# Questions at the Interface of a GmrSD N-Terminal Domain and a Small Helical Binder

The target is the GmrSD restriction endonucleases N-terminal domain-containing protein from Nostocaceae.

Target sequence: MMTDDEINAKYESAQDRLIQEIDRIKLPALVEKIRSNPNYMVIDNESQSVGNWNNVKKSKLMESFIINFPVMPIVLYERSDHTHEVIDGKQRLKAIVDFYTNQLVLSGLEVKTELNGCTYATLPYHAKKVLNHRSLSLITIMPSEDASPEEIAKIIEIIAERLN

Starting binder, the first incumbent: SRQEWNKKLAKHLADLMERYIKKGNDQLFIKLNSFFKAIMKEVDKDDEEAKRIRERAAELYEEMLNQ

Co-folded model of the target and the binder:
């Protein structure tokens, strides 16, 4: 069993194997960045049958923003060319973009039931104002220069497990 | 090189994906596959080893769907 001094020595020169940056962005600005720069945040169009949200689940996410309920951060992987791949939160991003582009009609809301049937364009003024001042947290990760592939694969496994 | 580093990481991720198919954990597989895809976008598409790595991942994905 290691002594405290031996354990502490491991921390003296420890360097994180994963670099992360945390940002917050207001929803209208996020949507504008995604739409104006296709390399900013890649949301692939490949078919995934598992985990695709229906309109009710997408609607409840938009309700969560309006009522200021906690929304989990989006996790992004930053490539060396500075494009961002969505690792976690793809369906949340799709819901936000779909609503802001009037592709989603709110349905199945249980708290703000008066908003059922609305699109972004038809949202009452005050609900739209509230929504537009909400922010989403973005966590961008990348490997440090010193990390080995094996170390990063293990960290990725832990991240994947803990994110779901 | 960065190319080789990324290919090694992708191979480790594919090994993990295969493990989680055997455990029946489709959600973890899907998360790992998202990382795998992100890594492989930094790898030359014409690289012969990279082609085999992508083929393996595609076969694993089909296996996951057929469970």
């Amino acid at each position: 069993m290691m002594t405290d001094d031996e354990i502490n020595a491991k921390y003296e020169s420890a360097q994180d194997r994963l670099i992360q940056e945390i940002d917050r962005i207001k929803l209208p600005a996020l949507v504008e960045k995604i739409r104006s720069n296709p390399n900013y945040m890649v949301i692939d169009n490949e078919s995934q049958s598992v985990g695709n949200w229906n309109n009710v689940k997408k609607s409840k996410l938009m309700e969560s923003f309006i009522i200021n309920f906690p929304v989990m951060p989006i996790v992004l992987y930053e490539r060396s060319d500075h494009t961002h791949e969505v690792i976690d939160g793809k369906q949340r991003l799709k819901a936000i973009v779909d609503f802001y582009t009037n592709q989603l009609v709110l349905s199945g809301l249980e708290v703000k039931t008066e908003l059922n049937g609305c699109t972004y364009a038809t949202l009452p003024y005050h609900a739209k104002k509230v929504l537009n001042h909400r922010s989403l947290s973005l966590i961008t990760i990348m490997p440090s220069e010193d990390a080995s592939p094996e170390e990063i694969a293990k960290i990725i496994e832990i991240i994947a497990e803990r994110l779901n | 090189s960065r190319q080789e580093w990324n290919k090694k990481l992708a191979k480790h991720l594919a090994d993990l994906m295969e493990r989680y198919i055997k455990k029946g954990n489709d959600q973890l597989f899907i998360k790992l596959n998202s990382f795998f895809k992100a890594i492989m976008k930094e790898v030359d598409k014409d690289d012969e080893e990279a082609k085999r790595i992508r083929e393996r991942a595609a076969e694993l994905y089909e296996e996951m769907l057929n469970q």

The structures and binding effects described here are all computed; none has been measured.

## Helix 2 beside the target's strands

Is R19K+L28P+K41E an upgrade?

Prediction: No, more of a sidegrade, so the incumbent stays. On binder helix 1, K19 forms a salt bridge with the target's E157, which R19 only approaches. On helix 2, P28 keeps L28's contact with A160 and adds N164. K41 bridges the target's E85 but sits close to the like-charged R79; E41 gives up that bridge and keeps the contact with R79. The exchange of charges plausibly brings both a gain and a loss, in keeping with a level result.

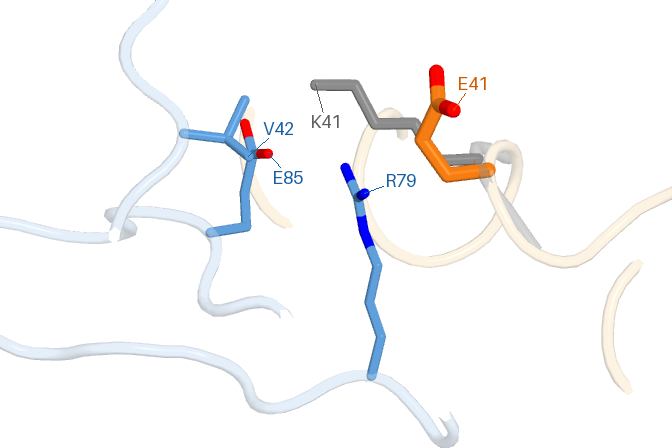
Close-up of K41E with the target's V42, R79 and E85; the old side chain is gray, the new one orange and the target's residues blue. Only one of the repeated predictions is pictured each time, with dashes for its possible hydrogen bonds; a bond that most other predictions lack is treated as absent in the text.

Would you please tell me where the R19Y+K37R+A38K variant stands relative to the incumbent in terms of binding the target?

Prediction: Far behind the reference, and it is not adopted. The model settles on no reliable pose for this mutant, so there are no new contacts to read. In the incumbent, R19 and K37 only come near the target's E157 and D44, while the small A38 on helix 2 rests against E85. A likely difficulty is the size of lysine at position 38, though the three replacements arrive together and none can be singled out.

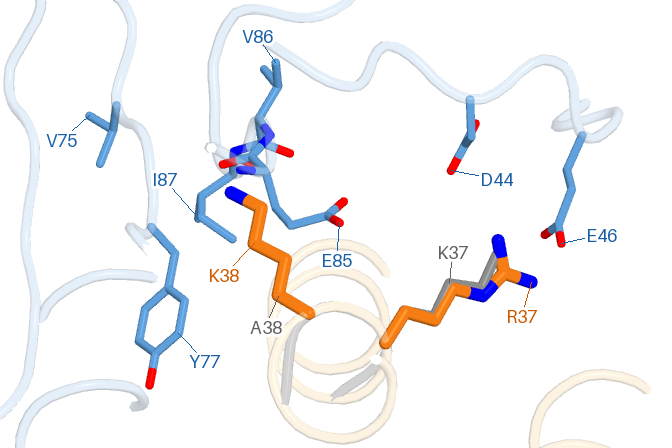
Close-up of K37R and A38K, the variant laid onto the earlier design's pose, with the target's D44, E46, V75, Y77, E85, V86 and I87.

If we introduced L13A+K31L+E42M, should we expect the binder to improve?

Prediction: No, expect a steep decline; the incumbent is kept. Again the model finds no dependable pose. What is at stake is clear from the incumbent: L13 on helix 1 lies against the target's A153 and I156, K31 on helix 2 holds D88 through a salt bridge, and E42 hydrogen-bonds to S80, both its side chain and its backbone. Alanine is smaller than leucine, and neither leucine nor methionine can replace a charged partner, which probably contributes.

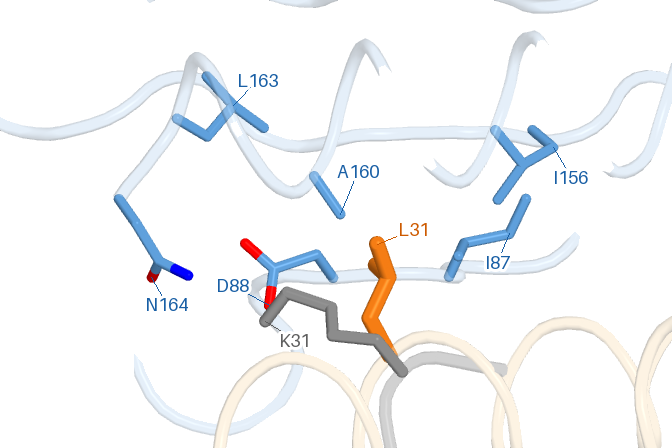
Close-up of K31L with the target's I87, D88, I156, A160, L163 and N164.

Is L13Q+L32I+F35A an upgrade over the incumbent for binding?

Prediction: No, it's a large downgrade, and nothing is carried forward. This mutant also lacks a trustworthy pose. F35, on helix 2, normally fills a greasy patch made by the target's Y77, I87 and I156, and L13 meets A153 and I156. L32 merely comes near I156, E157 and A160. Alanine is too small to fill phenylalanine's place and glutamine is polar, so a loss of hydrophobic contact is a reasonable inference, with the shares of blame unknown.

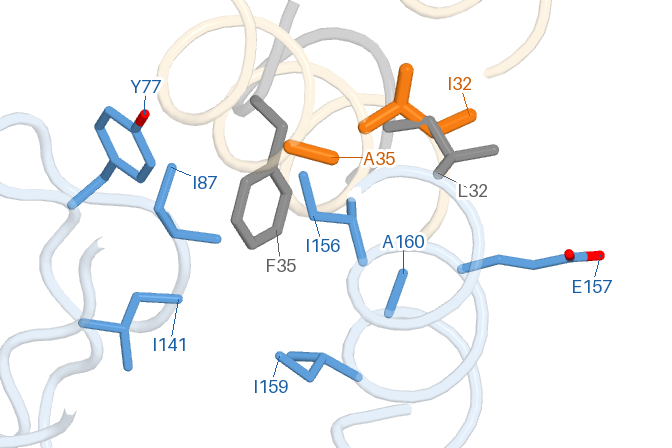
Close-up of L32I and F35A, the variant laid onto the earlier design's pose, with the target's Y77, I87, I141, I156, E157, I159 and A160.

## The helix pair across E85, A153 and E157

Tell me whether Q27M+L32V+A38G affects how the binder binds the target.

Prediction: It seems to: binding improves, and this mutant becomes the incumbent. On helix 2, A38's contact with the target's E85 gives way to a hydrogen bond from G38's backbone to R79. M27 comes near V50 and G51, where Q27 has no steady contact, while V32 loses the loose proximity of L32. Elsewhere, Y20's hydrogen bond moves from E157 to E161, and L13 and L16 each lose a contact. Glycine's lack of a side chain may let the backbone approach R79, but the three replacements are not separated.

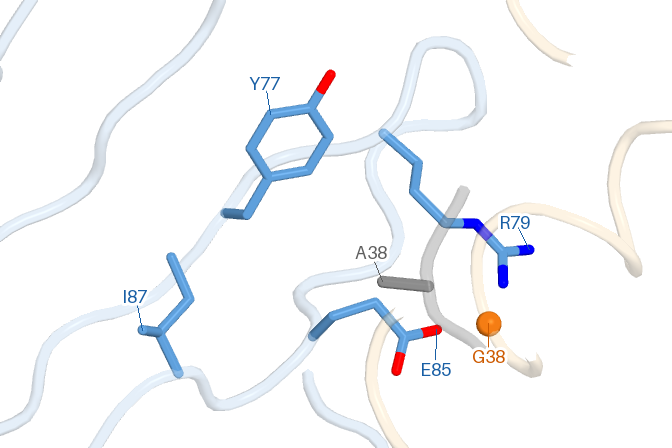
Close-up of A38G with the target's Y77, R79, E85 and I87.

Is L9M+M27I+L28T an upgrade?

Prediction: No, a severe downgrade, so the incumbent stands. No reliable pose emerges. In the incumbent, L9 on helix 1 lies against the target's P149, I152 and A153; L28 on helix 2 touches A160, E161 and N164; M27 only approaches V50 and G51. Methionine and isoleucine are still hydrophobic, and threonine is a modest change in size. The contacts do not explain so large a drop.

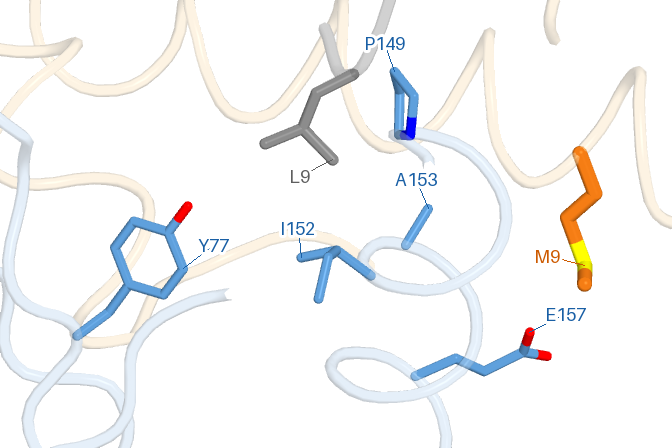
Close-up of L9M, the variant laid onto the earlier design's pose, with the target's Y77, P149, I152, A153 and E157.

Would you please tell me where the R19K+M27Q+V32L variant stands relative to the incumbent in terms of binding the target?

Prediction: Level with the reference, which therefore remains in place. K19 keeps R19's salt bridge with the target's E157, although it now also sits near the like-charged K154. Q27 drifts from V50 and G51 toward N164, and L32 comes near I156. Around them, Y20's hydrogen bond returns from E161 to E157, L16 regains A153 and L28 loses N164. Lysine and arginine share a positive charge, which fits the small effect at position 19.

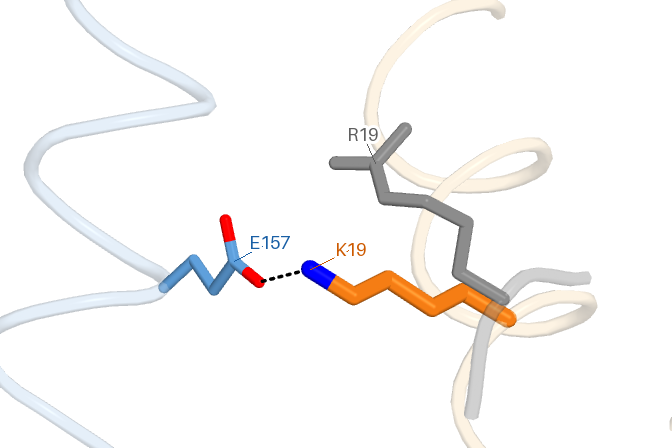
Close-up of R19K with the target's E157.

If we introduced R2H+L9Y+H12Y, should we expect the binder to improve?

Prediction: No, expect a marked decline; the incumbent is unchanged. Along helix 1, Y9 retains L9's contacts with the target's P149, I152 and A153, and Y12 retains H12's contacts with P149, E150 and A153 while adding a hydrogen bond to E150. H2, however, loses R2's hydrogen bond and contact with S80. On helix 2, E42 loses its contact with R79 and a hydrogen bond to S80, while K37 gains a salt bridge with the target's D44. The added bulk of two tyrosines may disturb the fit, but the contacts alone do not account for the size of the drop.

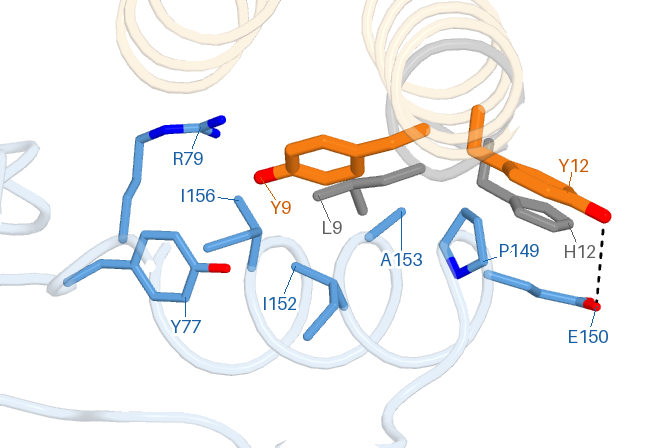
Close-up of L9Y and H12Y with the target's Y77, R79, P149, E150, I152, A153 and I156.

## The E145 loop and the neighboring strand edge

Is N6Y+K37R+I39T an upgrade over the incumbent for binding?

Prediction: Yes, it's an upgrade, and all three replacements carry forward. On helix 1, N6 has no steady partner, whereas Y6 touches and hydrogen-bonds to the target's E145. R2 now forms a salt bridge with E145, and W5 also touches it. On helix 2, R37 gains a salt bridge with E85, and T39 exchanges I39's contact with Y77 for a hydrogen bond. G38 does lose its backbone hydrogen bond to R79. New positive and polar partners for two target glutamates likely help, though credit belongs to the group.

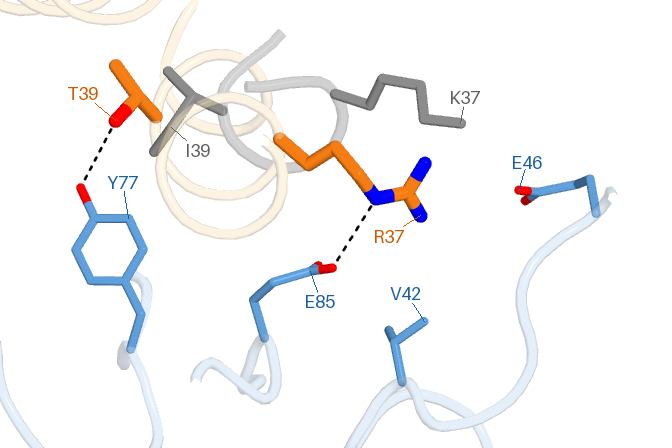
Close-up of K37R and I39T with the target's V42, E46, Y77 and E85.

Tell me whether K8E+H12L+L13I affects how the binder binds the target.

Prediction: It doesn't appear to, and the incumbent holds its place. All three positions lie on helix 1. E8 keeps K8's contact with the target's P149 but comes near the like-charged E150. L12 reproduces H12's contacts with P149, E150 and A153. I13 keeps I156 and loses A153. Leucine and isoleucine are similar in size and greasiness, consistent with a small net effect.

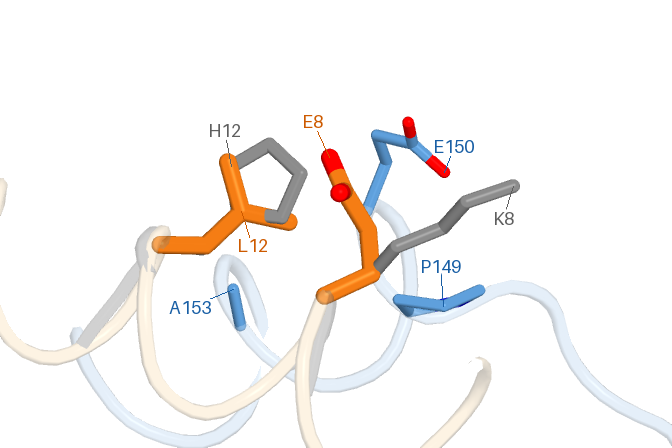
Close-up of K8E and H12L with the target's P149, E150 and A153.

Is R19P+E42D+M64F an upgrade?

Prediction: No, a major downgrade, and the incumbent remains. On helix 1, P19 cannot maintain R19's salt bridge with the target's E157, and nearby Y20 loses its hydrogen bond to E161. On helix 2, D42 keeps one hydrogen bond to S80 but loses the one to S80's backbone and the contact with R79. F64, on helix 3, loses M64's slight proximity to V50. Aspartate is shorter than glutamate, which may explain the reduced reach at position 42, but not necessarily the whole decline.

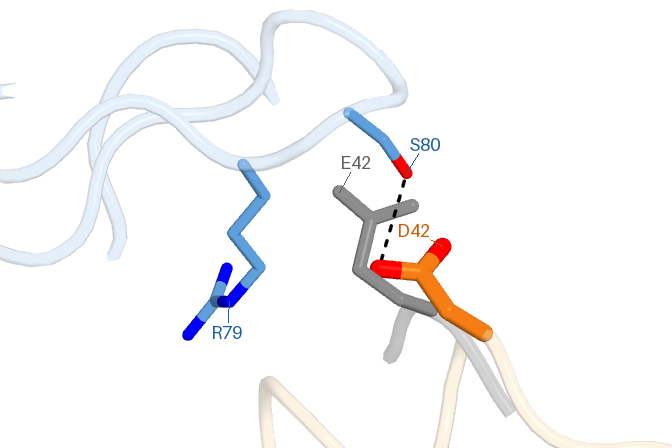
Close-up of E42D with the target's R79 and S80.

Would you please tell me where the R2K+S34A+F35M variant stands relative to the incumbent in terms of binding the target?

Prediction: Level with the reference, so no replacement is adopted. K2 preserves R2's salt bridge with the target's E145. On helix 2, A34 loses S34's hydrogen bond to the backbone of V86, while M35 still touches Y77, I87 and I156 but gives up I141. K31 gains a contact with I87. Methionine is large and hydrophobic, so it can plausibly stand in for much of phenylalanine's role.

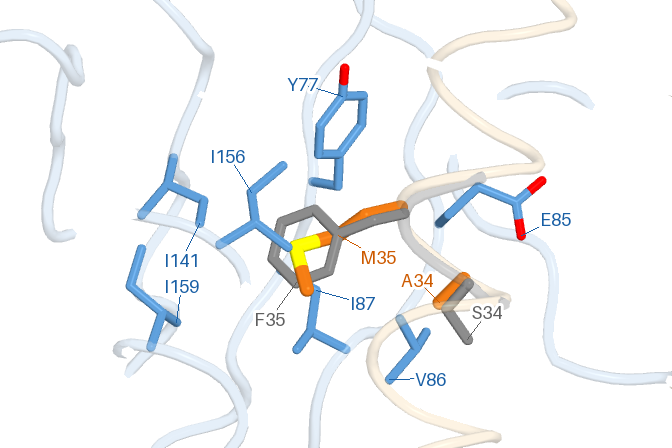
Close-up of S34A and F35M with the target's Y77, E85, V86, I87, I141, I156 and I159.

## Charged and greasy contacts along helix 2

If we introduced K31R+R37N+E42V, should we expect the binder to improve?

Prediction: No, expect a decline; the incumbent stays. R31 exchanges K31's salt bridge with the target's D88 for hydrogen bonds to the backbone of A160 and L163. N37 loses R37's salt bridge with E85, and V42 loses E42's hydrogen bonds to S80. On helix 1, Y6 gains hydrogen bonds to S80, but R2 and W5 let go of E145. Uncharged asparagine and valine cannot make the lost charged contacts, a likely part of the weakening.

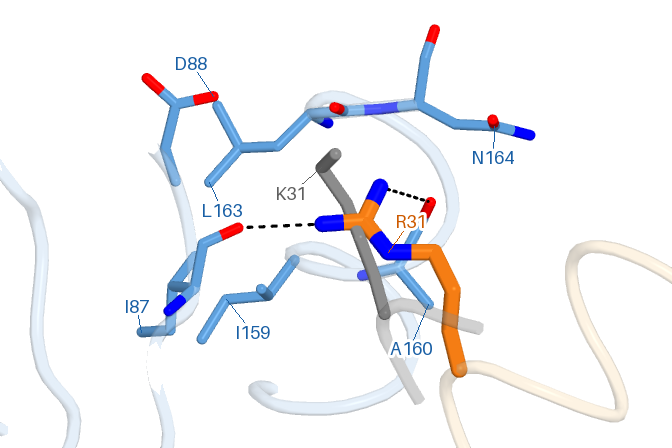
Close-up of K31R with the target's I87, D88, I159, A160, L163 and N164.

Is L28I+F35Y+E42D an upgrade over the incumbent for binding?

Prediction: No, it's a drastic downgrade, and the incumbent is retained. I28 matches L28's contacts with the target's A160, E161 and N164. Y35 keeps Y77, I87 and I156 but loses I141. D42 forms a salt bridge with R79, yet loses both hydrogen bonds to S80 and comes near the like-charged D81. On helix 1, Y20 gains E157, while R2 and W5 lose E145. Tyrosine brings a polar hydroxyl to a greasy patch, a plausible but unisolated cost.

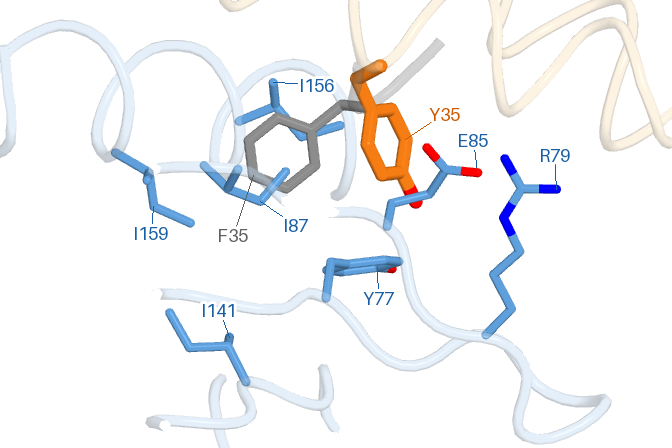
Close-up of F35Y with the target's Y77, R79, E85, I87, I141, I156 and I159.

Tell me whether R2L+L16I+M27F affects how the binder binds the target.

Prediction: It seems to: binding weakens greatly, and the incumbent is kept. On helix 1, L2 loses R2's salt bridge with the target's E145 and only nears S80. W5 loses P143 and E145, and Y6 loses its hydrogen bond to E145. I16 actually adds A153 to L16's contact with E157, and F27 on helix 2 settles against N164. Leucine has no charge to offer E145, so the weakened contacts around that loop probably matter.

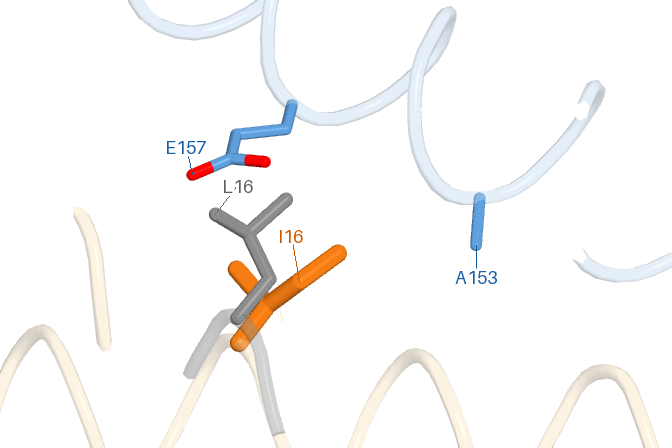
Close-up of L16I with the target's A153 and E157.

Is M27D+L28T+K41G an upgrade?

Prediction: Yes, an upgrade, and this mutant becomes the incumbent. All three replacements are on helix 2. T28 keeps L28's contact with the target's A160 and hydrogen-bonds to N164, though it loses E161. D27 stays only near N164, without M27's proximity to V50. G41 retreats from K41's contact with R79. On helix 1, Y20 now hydrogen-bonds to E157 as well as E161. Removing a positive lysine beside a positive arginine may help, but the trio shares the credit.

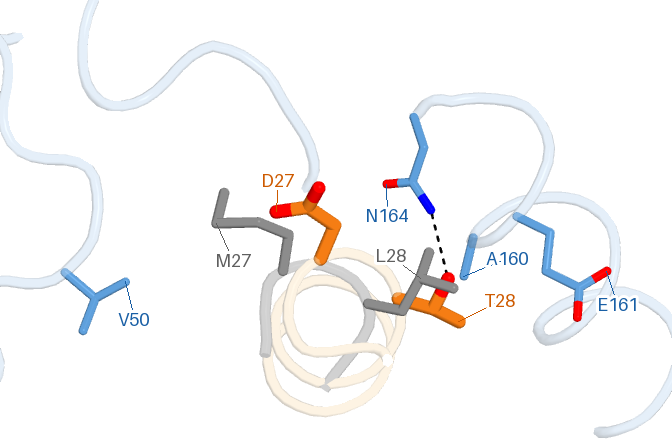
Close-up of M27D and L28T with the target's V50, A160, E161 and N164.

Would you please tell me where the R37H+G38N+G41L variant stands relative to the incumbent in terms of binding the target?

Prediction: Far behind the reference, which stays in place. H37 loses R37's salt bridge with the target's E85 and its backbone hydrogen bond to R79. N38 touches R79 and hydrogen-bonds to E85, but G38's backbone hydrogen bond to R79 disappears. L41, like G41, only nears R79. At the other end, R2 loses E145 and W5 loses P143. Side chains larger than glycine at positions 38 and 41 may hinder the close approach.

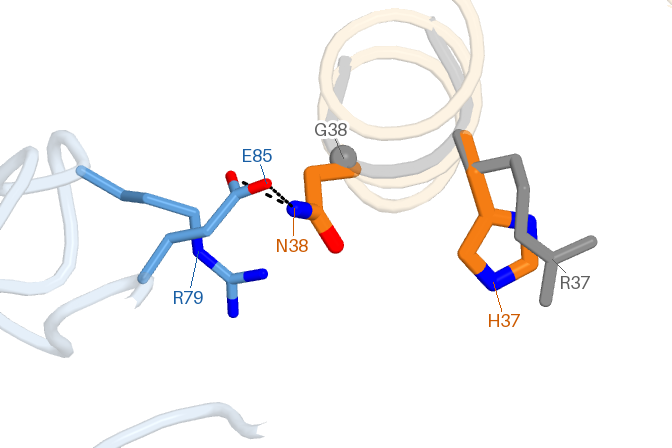
Close-up of R37H and G38N, the old binder laid onto the new pose, with the target's R79 and E85.

If we introduced V32E+F35Y+E62N, should we expect the binder to improve?

Prediction: No, expect a very large decline; the incumbent is not replaced. The model gives no dependable pose. In the incumbent, V32 comes near the target's A160, F35 lies against Y77, I87, I141, I156 and I159, and E62 on helix 3 has no steady partner. A charged glutamate and a polar tyrosine beside this greasy surface are plausible causes, though neither is tested alone.

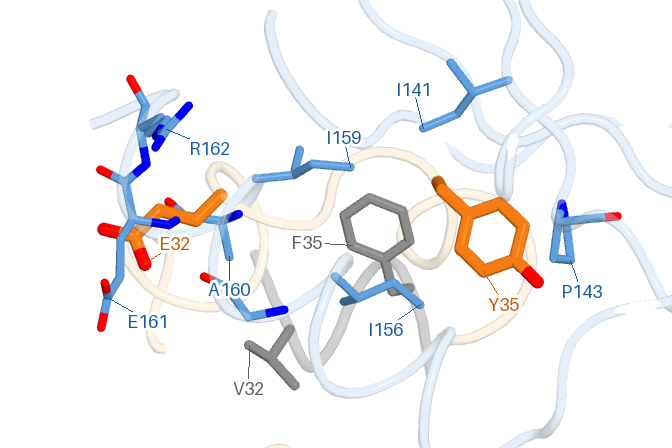
Close-up of V32E and F35Y, the variant laid onto the earlier design's pose, with the target's I141, P143, I156, E157, I159, A160, E161 and R162.

## The complete interface

Which design stands best overall?

Prediction: The M27D+L28T+K41G mutant, which also carries Q27M+L32V+A38G, with M27 since replaced, and N6Y+K37R+I39T. It is expected to bind far better than the starting design.

Best predicted binder: SRQEWYKKLAKHLADLMERYIKKGNDDTFIKVNSFFRGTMGEVDKDDEEAKRIRERAAELYEEMLNQ

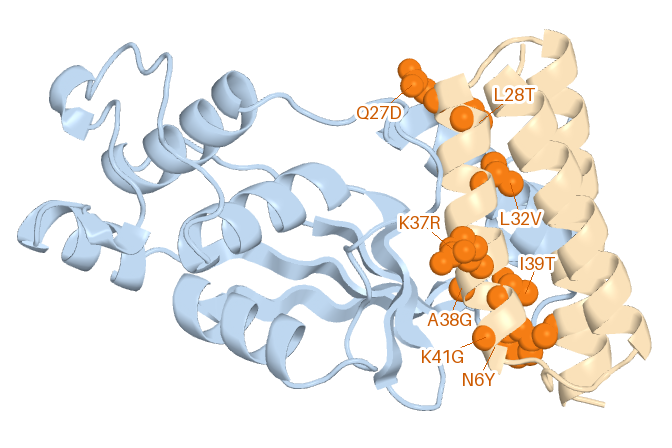
The whole final complex, with the target pale blue, the binder pale orange and the side chains that differ from the start shown as orange spheres.

What does this target want from a binder?

Prediction: The models favor a greasy core flanked by well-placed charges. At position 35, a large nonpolar side chain suits the target's Y77, I87, I141, I156 and I159: phenylalanine serves, methionine holds level, and alanine and tyrosine appear only in mutants that fall far behind. Position 13 favors leucine or isoleucine against I156, while alanine and glutamine occur in failing groups. L9 and W5 cover the P149 and I152 area; W5 is never replaced, and why both groups altering L9 fail remains open.

Around this core, a positive residue at position 2 suits E145, with tyrosine at position 6 beside it. Arginine at position 37 answers E85, and lysine at 31 answers D88. Glutamate at 42 serves S80 and R79; aspartate, valine and methionine all appear in weaker mutants. Arginine or lysine works at 19 near E157.

Position 38 favors glycine, and larger lysine and asparagine are best avoided. Position 41 tolerates glutamate and accepts glycine. Position 28 is less clear, since threonine appears in both a better and a far worse group. Because replacements arrive in threes, these are leanings of the predictions, not isolated effects.